# Side-chain choices in a nanobody against NfuA

Target, the bacterial Fe/S biogenesis protein NfuA (possibly a single domain of it): MAKDALAEFIVRQLRTIVQPESDVELLDVEGGVARILYRRGYNPECPECVMSADDLRAYLLELFAEKAPHIRDVQLDVVEQGQPAS

Starting nanobody: QVQLVESGGGLVQAGGSLRLSCAASGSISFILAMGWYRQAPGKQRELVAVIRYRRPAKYADSVEGRSTISSDNAKNTVYLQLSSLKPEDTAVYYCNAGLSLRPPPESDYQYWGQGTQVTVSS

Co-folded model of the target and the binder:
């Protein structure tokens, strides 16, 4: 797996933003594509406070365009955590 | 760190309008929410309007229909246009920026401006 220090830094900063409900992890960067695991949680007090996969992907593309433009695309692997019973 | 600078406050007659501006600087790339809160003397700080990433703008009932929040991402600036001003709109207006979609105080990563006074005379 190729390591990308800048992508890793950006994803680590994003972790603090999506926690505690959710988590993100950089899996790989290859050919200008970042593959990222999104462990998407749930917040019953504020459901809109949890980013959808589409929102997170759009946000990551904006961050990479600004801070790591060699990353041109994002592939998001989504795992749903704590799906609401109701 | 994020620094927020408000401007546009002042004295205005009832029925008038004001446009408040909030410019953000510093480590701004991760800001997910910006908005305006206000505090009148003897009252708790209350939401006025907020823009959150990929969410509809949200307004307090007391200003809905007579306020518009907008942003200029090229300038990292958020504006609050207030119209049909009433004496009860008199307050210090604070800009808020969050590195989270969660509202204050539920996130540790919230930043506040020093506030700008809006005074509405009858």
């Amino acid at each position: 797996m190729a390591k990308d220090a800048l992508a890793e830094f950006i994803v680590r900063q994003l972790r603090t933003i999506v926690q505690p409900e959710s988590d993100v992890e950089l899996l790989d960067v290859e050919g200008g594509v970042a593959r990222i695991l999104y462990r998407r949680g749930y917040n019953p007090e504020c459901p809109e406070c949890v980013m959808s996969a589409d929102d997170l992907r759009a946000y990551l593309l904006e961050l990479f365009a600004e801070k790591a433009p060699h990353i041109r695309d994002v592939q998001l692997d989504v795992v749903e955590q704590g799906q609401p019973a109701s | 760190q994020v620094q927020l600078v408000e401007s546009g406050g002042g004295l205005v007659q009832a029925g008038g309008s004001l446009r408040l501006s909030c410019a953000a600087s510093g480590s701004i790339s991760f800001i997910l929410a910006m908005g305006w809160y206000r505090q009148a003397p003897g009252k708790q700080r209350e939401l006025v309007a907020v823009i959150r990433y990929r969410r509809p703008a949200k307004y307090a009932d007391s200003v809905e229909g007579r306020s518009t929040i907008s942003s200029d991402n090229a300038k990292n600036t958020v504006y609050l246009q207030l119209s049909s001003l009433k004496p009860e709109d008199t307050a210090v207006y604070y800009c808020n920026a969050g590195l989270s979609l969660r509202p204050p105080p539920e996130s540790d990563y919230q930043y506040w401006g020093q506030g700008t006074q809006v005074t509405v005379s009858s």

The site on the target is largely helical. It combines nonpolar and aromatic residues (I10, I17, Y59, L63) with acidic ones (E48, D55, E62, E66), and takes in loop residues such as Q19, E21 and M51. The nanobody approaches it with its three binding loops, CDR1, CDR2 and CDR3. Residues are numbered sequentially along each chain, not by an antibody scheme.

Nothing here was measured in a lab: both the structures and the outcomes are computed. Each mutant is made from the running best, initially the starting nanobody, and compared with it.

## 1. F30W

Binder F30, in CDR1, rests against target Q13, I17 and L63, and its backbone hydrogen-bonds to target Y59. Is it true that F30W would leave binding unaffected?

Prediction: No, binding would rise. W30 keeps these contacts and also reaches target I10 and K67, although binder L32 loses touch with target I17. The larger ring probably covers this mostly nonpolar patch more fully. F30W is carried forward.

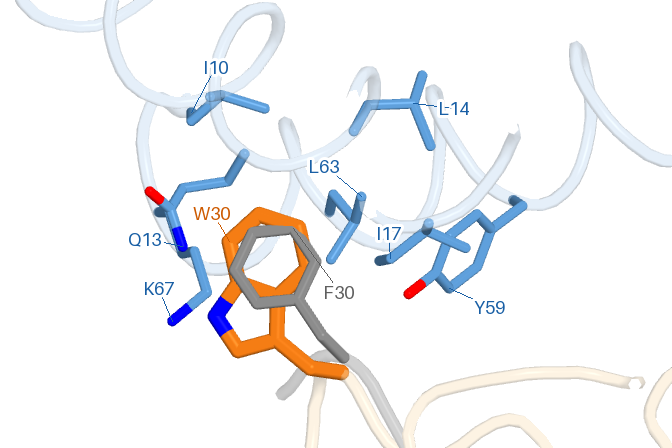
F30W near target I10, Q13, I17, Y59, L63 and K67, with the old side chain in gray, the new one in orange and target residues in blue. Only one of the repeated predictions is pictured each time, with dashes for its possible hydrogen bonds; the text counts only contacts that most of the models share.

## 2. L101D

Binder L101, in CDR3, lies against target C49. With L101D, does the binder become less sticky toward the target?

Prediction: Yes, far less sticky. No reliable pose emerges, so the new contacts are unknown. Aspartate plausibly suffers from replacing a nonpolar contact with a negative charge near target E48. The running best stands.

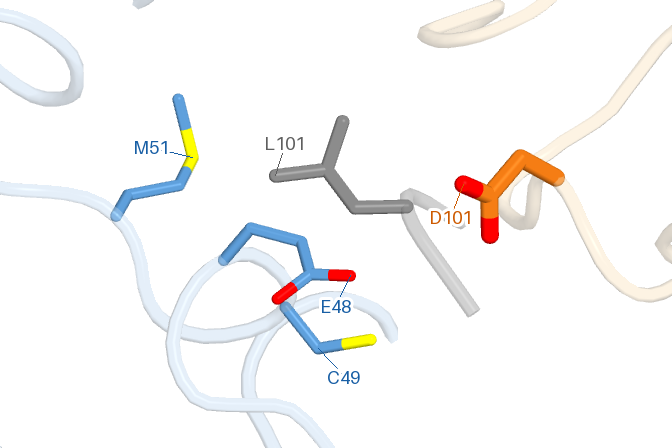
L101D laid onto the earlier design's pose, with target E48, C49 and M51.

## 3. L99D

Binder L99, also in CDR3, only grazes target I17. Imagine a binder that differs from the running best only by L99D. How would its affinity compare?

Prediction: Much lower affinity. The mutant cannot be placed on the target with confidence. Losing so light a contact hardly explains this; a charge may be unwelcome here, or the leucine may support the loop's shape. L99 stays.

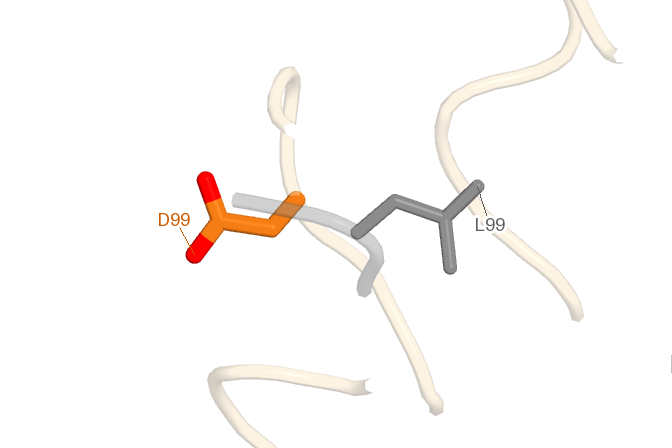
L99D laid onto the earlier design's pose, with no target residue near enough to draw.

## 4. L99Y

Binder L99 still makes only its glancing contact with target I17. Does L99Y outperform the running best at binding?

Prediction: Yes, it outperforms. Y99 settles against target I17, while binder Y53 loses its contact with target M51. The longer aromatic side chain seems to close a gap that leucine leaves open. The running best becomes F30W+L99Y.

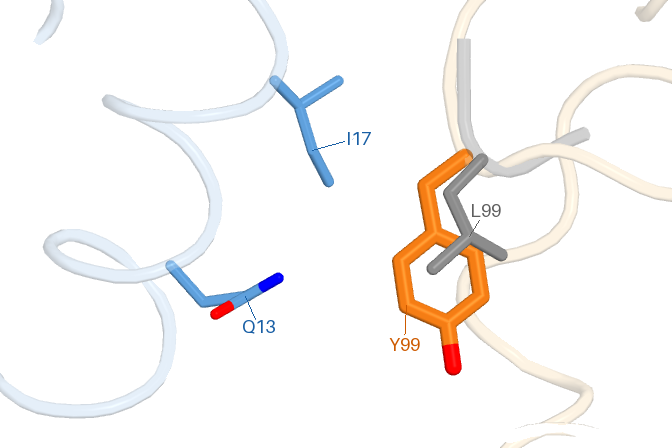
L99Y beside target Q13 and I17.

## 5. Y109I

Binder Y109, late in CDR3, brushes target Q13 and T16. What happens to binding with Y109I?

Prediction: It likely stays put. I109 has no lasting contact with the target, which suggests that the tyrosine's light touch contributes little. The replacement is not kept.

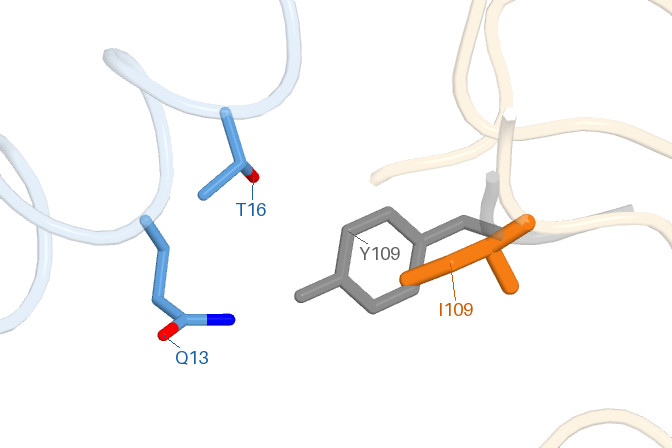
Y109I with target Q13 and T16.

## 6. S29R

In the running best, binder S29 in CDR1 makes only faint contact with target Y59, L63, E66 and K67. Should the S29R mutant bind worse?

Prediction: Yes, worse. R29 lies against target E62, L63 and E66 and forms a salt bridge with E66. These apparently favorable contacts do not explain the loss, though fitting a long side chain here may carry a cost. S29 stays.

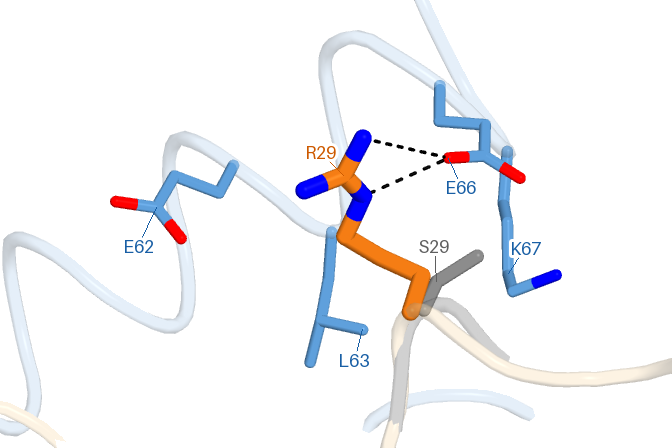
S29R among target E62, L63, E66 and K67.

## 7. L32M

Binder L32, in CDR1, sits against target Y59. Is it true that L32M would leave binding unaffected?

Prediction: No, binding would drop sharply. M32 touches target I17, M51 and Y59, but its neighbors rearrange. The backbone hydrogen bond to target Y59 passes from binder W30 to S29, binder Y99 loses target I17, and binder Y53 regains target M51. Methionine may be disturbing a fit that the branched leucine supports. L32 stays.

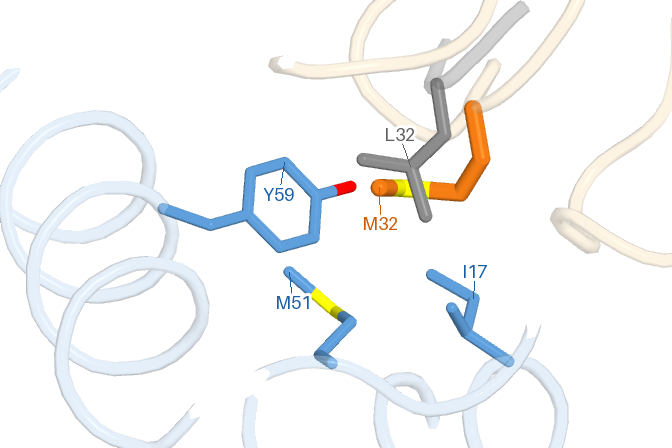
L32M with target I17, M51 and Y59.

## 8. A33Q

Binder A33, in CDR1, has no persistent contact with the target. With A33Q, does the binder become less sticky?

Prediction: No, about equally sticky. Q33 makes no persistent contact either, so the extra length and polarity presumably lie outside the interface. The running best is unchanged.

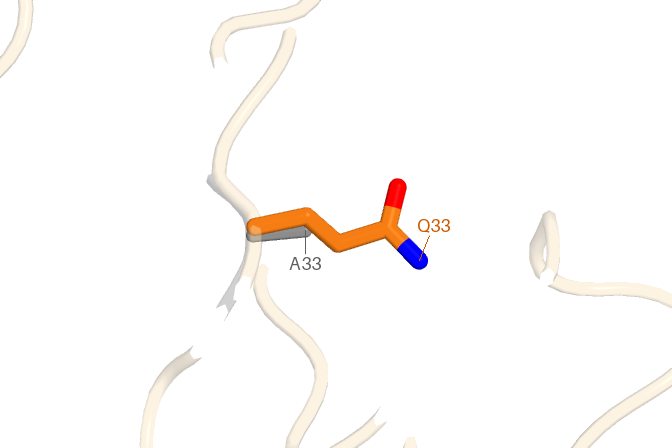
A33Q, with no target residue close enough to show.

## 9. R54G

Binder R54, in CDR2, lies along target D55 and A58 and forms a salt bridge with that aspartate. Imagine a binder that differs from the running best only by R54G. How would its affinity compare?

Prediction: Much lower affinity. G54 scarcely reaches target D55. Binder Y53 picks up target M51 and D55, and the backbone of binder S29 bonds to target Y59, without making up the loss. The missing charge pair and side-chain packing are the likely causes, perhaps along with a floppier loop. R54 stays.

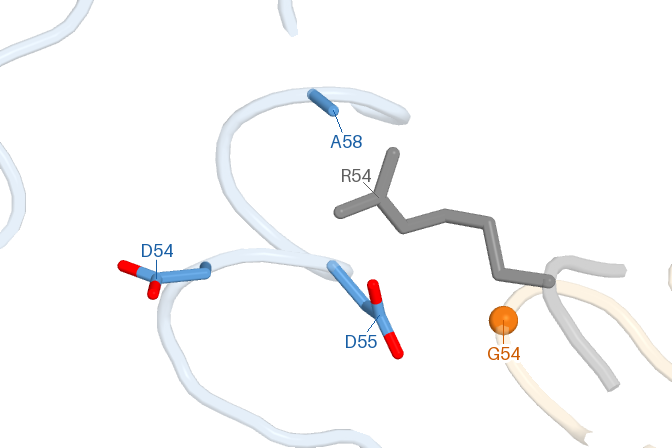
R54G facing target D54, D55 and A58.

## 10. S29Y

Binder S29 only skims target Y59, L63, E66 and K67. Does S29Y outperform the running best at binding?

Prediction: No, it underperforms. Y29 leans on target E66 and hydrogen-bonds to it. As with arginine, the added contacts do not account for the result. Both mutants suggest that this position prefers a small residue, and serine is retained.

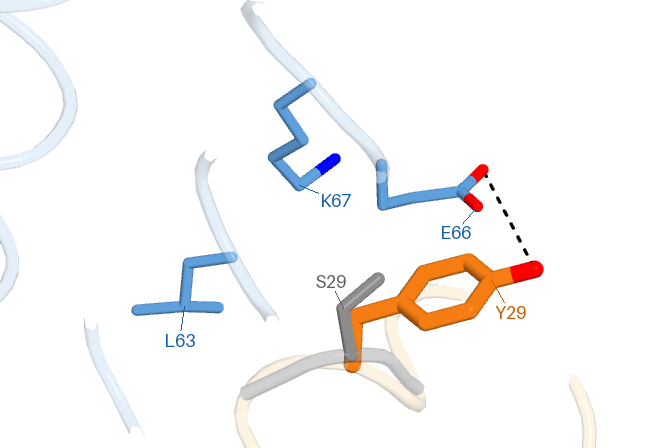
S29Y next to target L63, E66 and K67.

## 11. R52I

Binder R52, in CDR2, forms a salt bridge with target E48. What happens to binding with R52I?

Prediction: It likely goes down. I52 holds no steady contact with the target. Binder R102 also loses its hydrogen bond to the backbone of target Q19, while binder Y53 gains target M51. Isoleucine is short and uncharged, so the lost salt bridge is the simplest explanation. R52 stays.

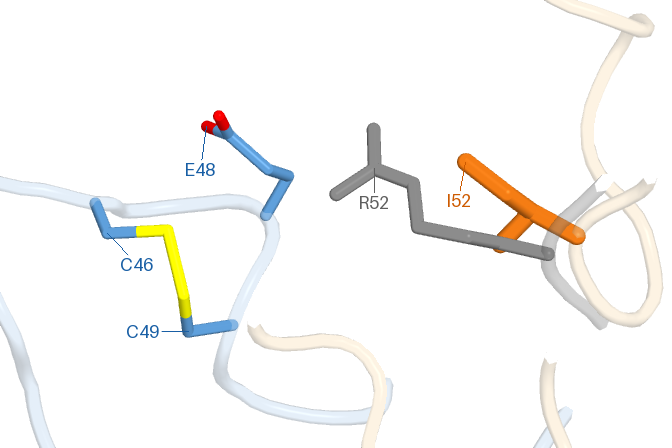
R52I near target C46, E48 and C49.

## 12. R54E

Binder R54 pairs its positive charge with target D55 and also touches target A58. Should the R54E mutant bind worse than the running best?

Prediction: Yes, far worse. E54 still touches target D55, but now brings like charges together. Binder Y53 gains target M51 and D55. Repulsion probably contributes, although glycine also fares very poorly, so losing arginine's own interactions may be enough. R54 stays.

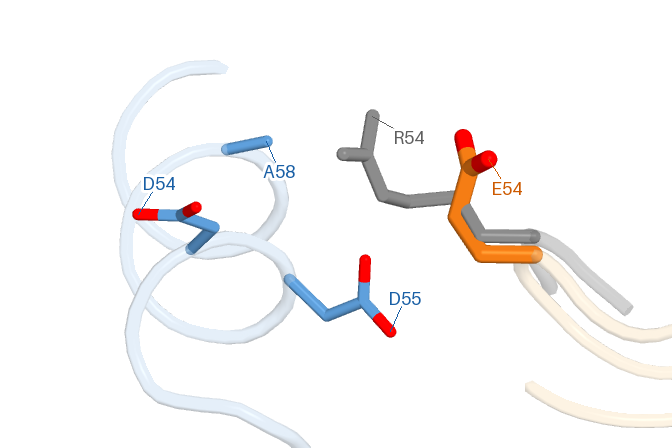
R54E opposite target D54, D55 and A58.

## 13. Y53V

Binder Y53, in CDR2, rests on target Y59 and E62, hydrogen-bonding to the backbone of Y59 and to E62. Is it true that Y53V would leave binding unaffected?

Prediction: No, binding would drop steeply. No trustworthy pose is found. Valine has neither the ring nor the hydroxyl, so it presumably gives up packing and hydrogen bonding together. Y53 stays.

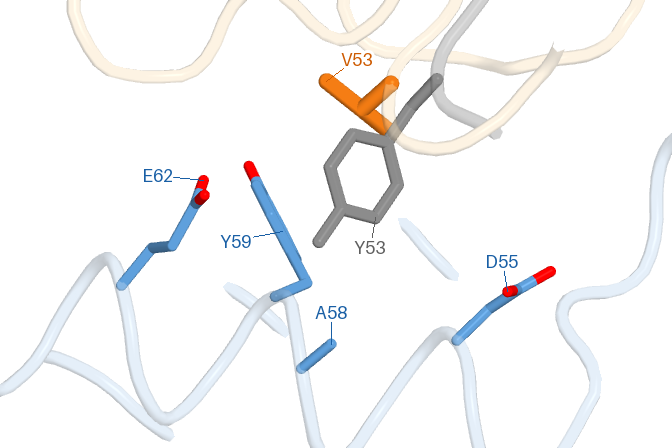
Y53V with target D55, A58, Y59 and E62.

## 14. W30F

Binder W30 contacts target I10, Q13, I17, L63 and K67, with a backbone hydrogen bond to target Y59. With W30F, which restores the original residue while keeping Y99, does the binder become less sticky?

Prediction: Yes, less sticky. F30 keeps the backbone bond but no longer reaches target I10 or K67. Binder S29 gains a backbone bond to target Y59, and binder Y53 touches target M51 again. Tryptophan's wider coverage appears to help with either leucine or tyrosine at binder position 99. W30 stays.

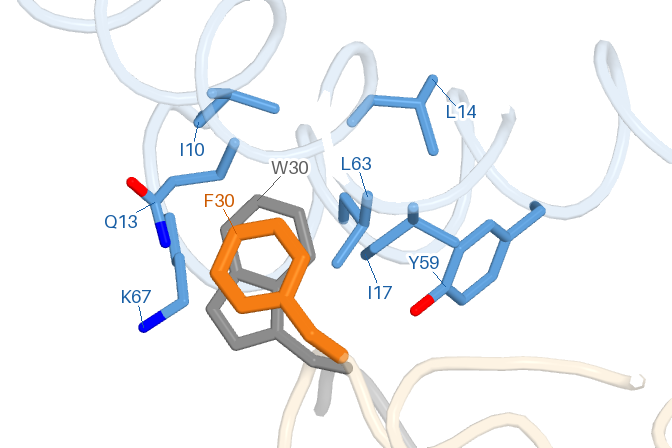
W30F among target I10, Q13, I17, Y59, L63 and K67.

## 15. W30K

Binder W30 spans the target patch formed by I10, Q13, I17, L63 and K67. Imagine a binder that differs from the running best only by W30K. How would its affinity compare?

Prediction: Much lower affinity. K30 retains just the contact with target L63 and the backbone bond to target Y59. A slim, charged chain probably cannot stand in for a broad ring on this surface, even with target E62 and E66 nearby. W30 stays.

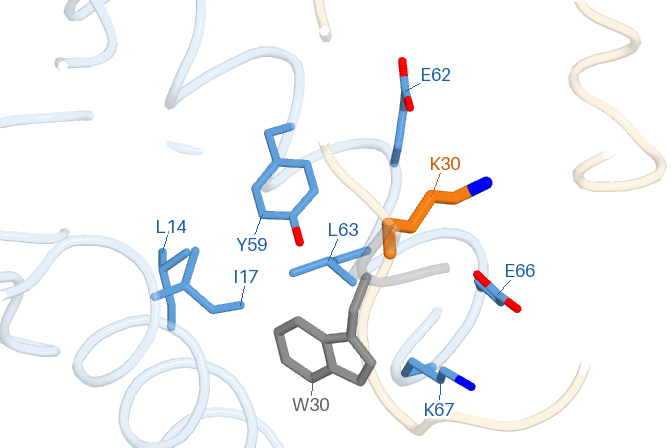
W30K with target I17, Y59, E62, L63, E66 and K67.

## 16. L101V

Binder L101 is in contact with target C49. Does L101V outperform the running best at binding?

Prediction: No, it underperforms by a wide margin. V101 touches target C49 and M51, and binder Y53 also gains target M51, so the contacts offer no clear explanation. Since both aspartate and valine fare very poorly, leucine's length and shape may matter as well as its nonpolar character. L101 stays.

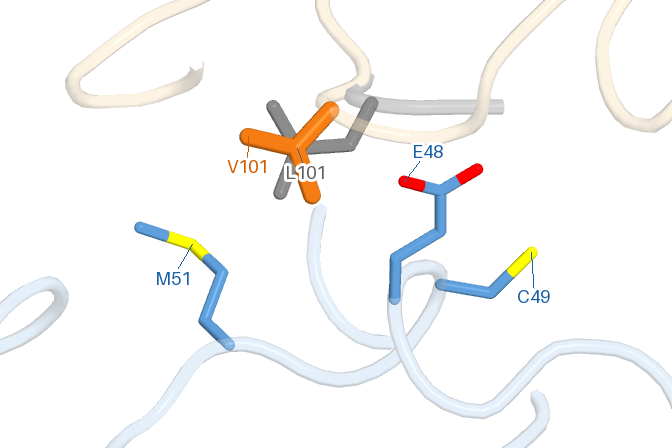
L101V beside target E48, C49 and M51.

## 17. Y53W

Binder Y53 both lies against and hydrogen-bonds to target Y59 and E62. What happens to binding with Y53W?

Prediction: It likely goes down, though less than with valine. W53 spreads over target M51, D55, A58, Y59 and E62 but makes neither of tyrosine's hydrogen bonds. Binder L32 gains target M51, and binder R54 loses target A58. A ring seems to preserve part of the interaction, while extra surface apparently cannot replace the hydroxyl. Y53 stays.

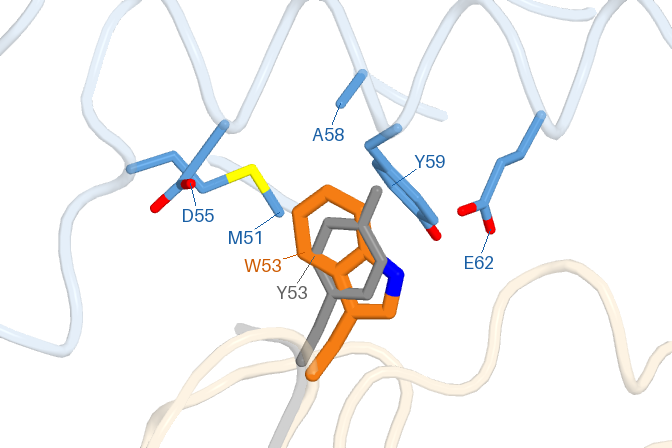
Y53W against target M51, D55, A58, Y59 and E62.

## The overall best design

The best design is F30W+L99Y. It is predicted to bind far better than the starting nanobody, with moderate confidence in the modelled interface.

Final sequence: QVQLVESGGGLVQAGGSLRLSCAASGSISWILAMGWYRQAPGKQRELVAVIRYRRPAKYADSVEGRSTISSDNAKNTVYLQLSSLKPEDTAVYYCNAGYSLRPPPESDYQYWGQGTQVTVSS

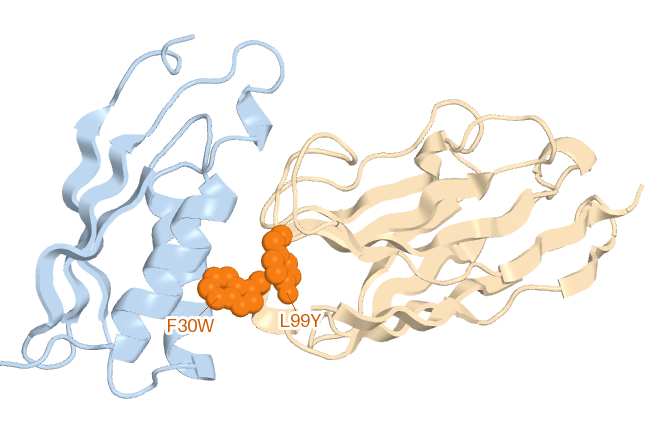
The whole final complex, with the target in pale blue, the binder in pale orange and the replaced side chains, W30 and Y99, as orange spheres.

## What this target wants from a binder

The predictions favor large aromatic side chains on the target's nonpolar helical patch. At binder position 30, tryptophan covers target I10, I17 and L63 and does better than phenylalanine or lysine. At binder position 99, tyrosine reaches target I17. Binder position 53 also favors tyrosine, probably because it combines a ring against target Y59 with hydrogen bonding to Y59 and E62.

Opposite the acidic residues, the predictions favor arginine: binder R52 for target E48 and binder R54 for target D55. Binder R55 (paired with target D55) and R102 (paired with target E21) fit this pattern, but neither is varied here. Leucine is preferred at binder position 32, against target Y59, and at 101, against target C49. Binder positions 33 and 109 appear indifferent to the replacements tried.

The predictions argue against acidic residues at binder positions 54, 99 and 101, bulky ones at 29, and the seemingly mild swaps L32M and L101V. They also warn against judging a replacement by added contacts alone, since several mutants touch more of the target yet are predicted to bind less well.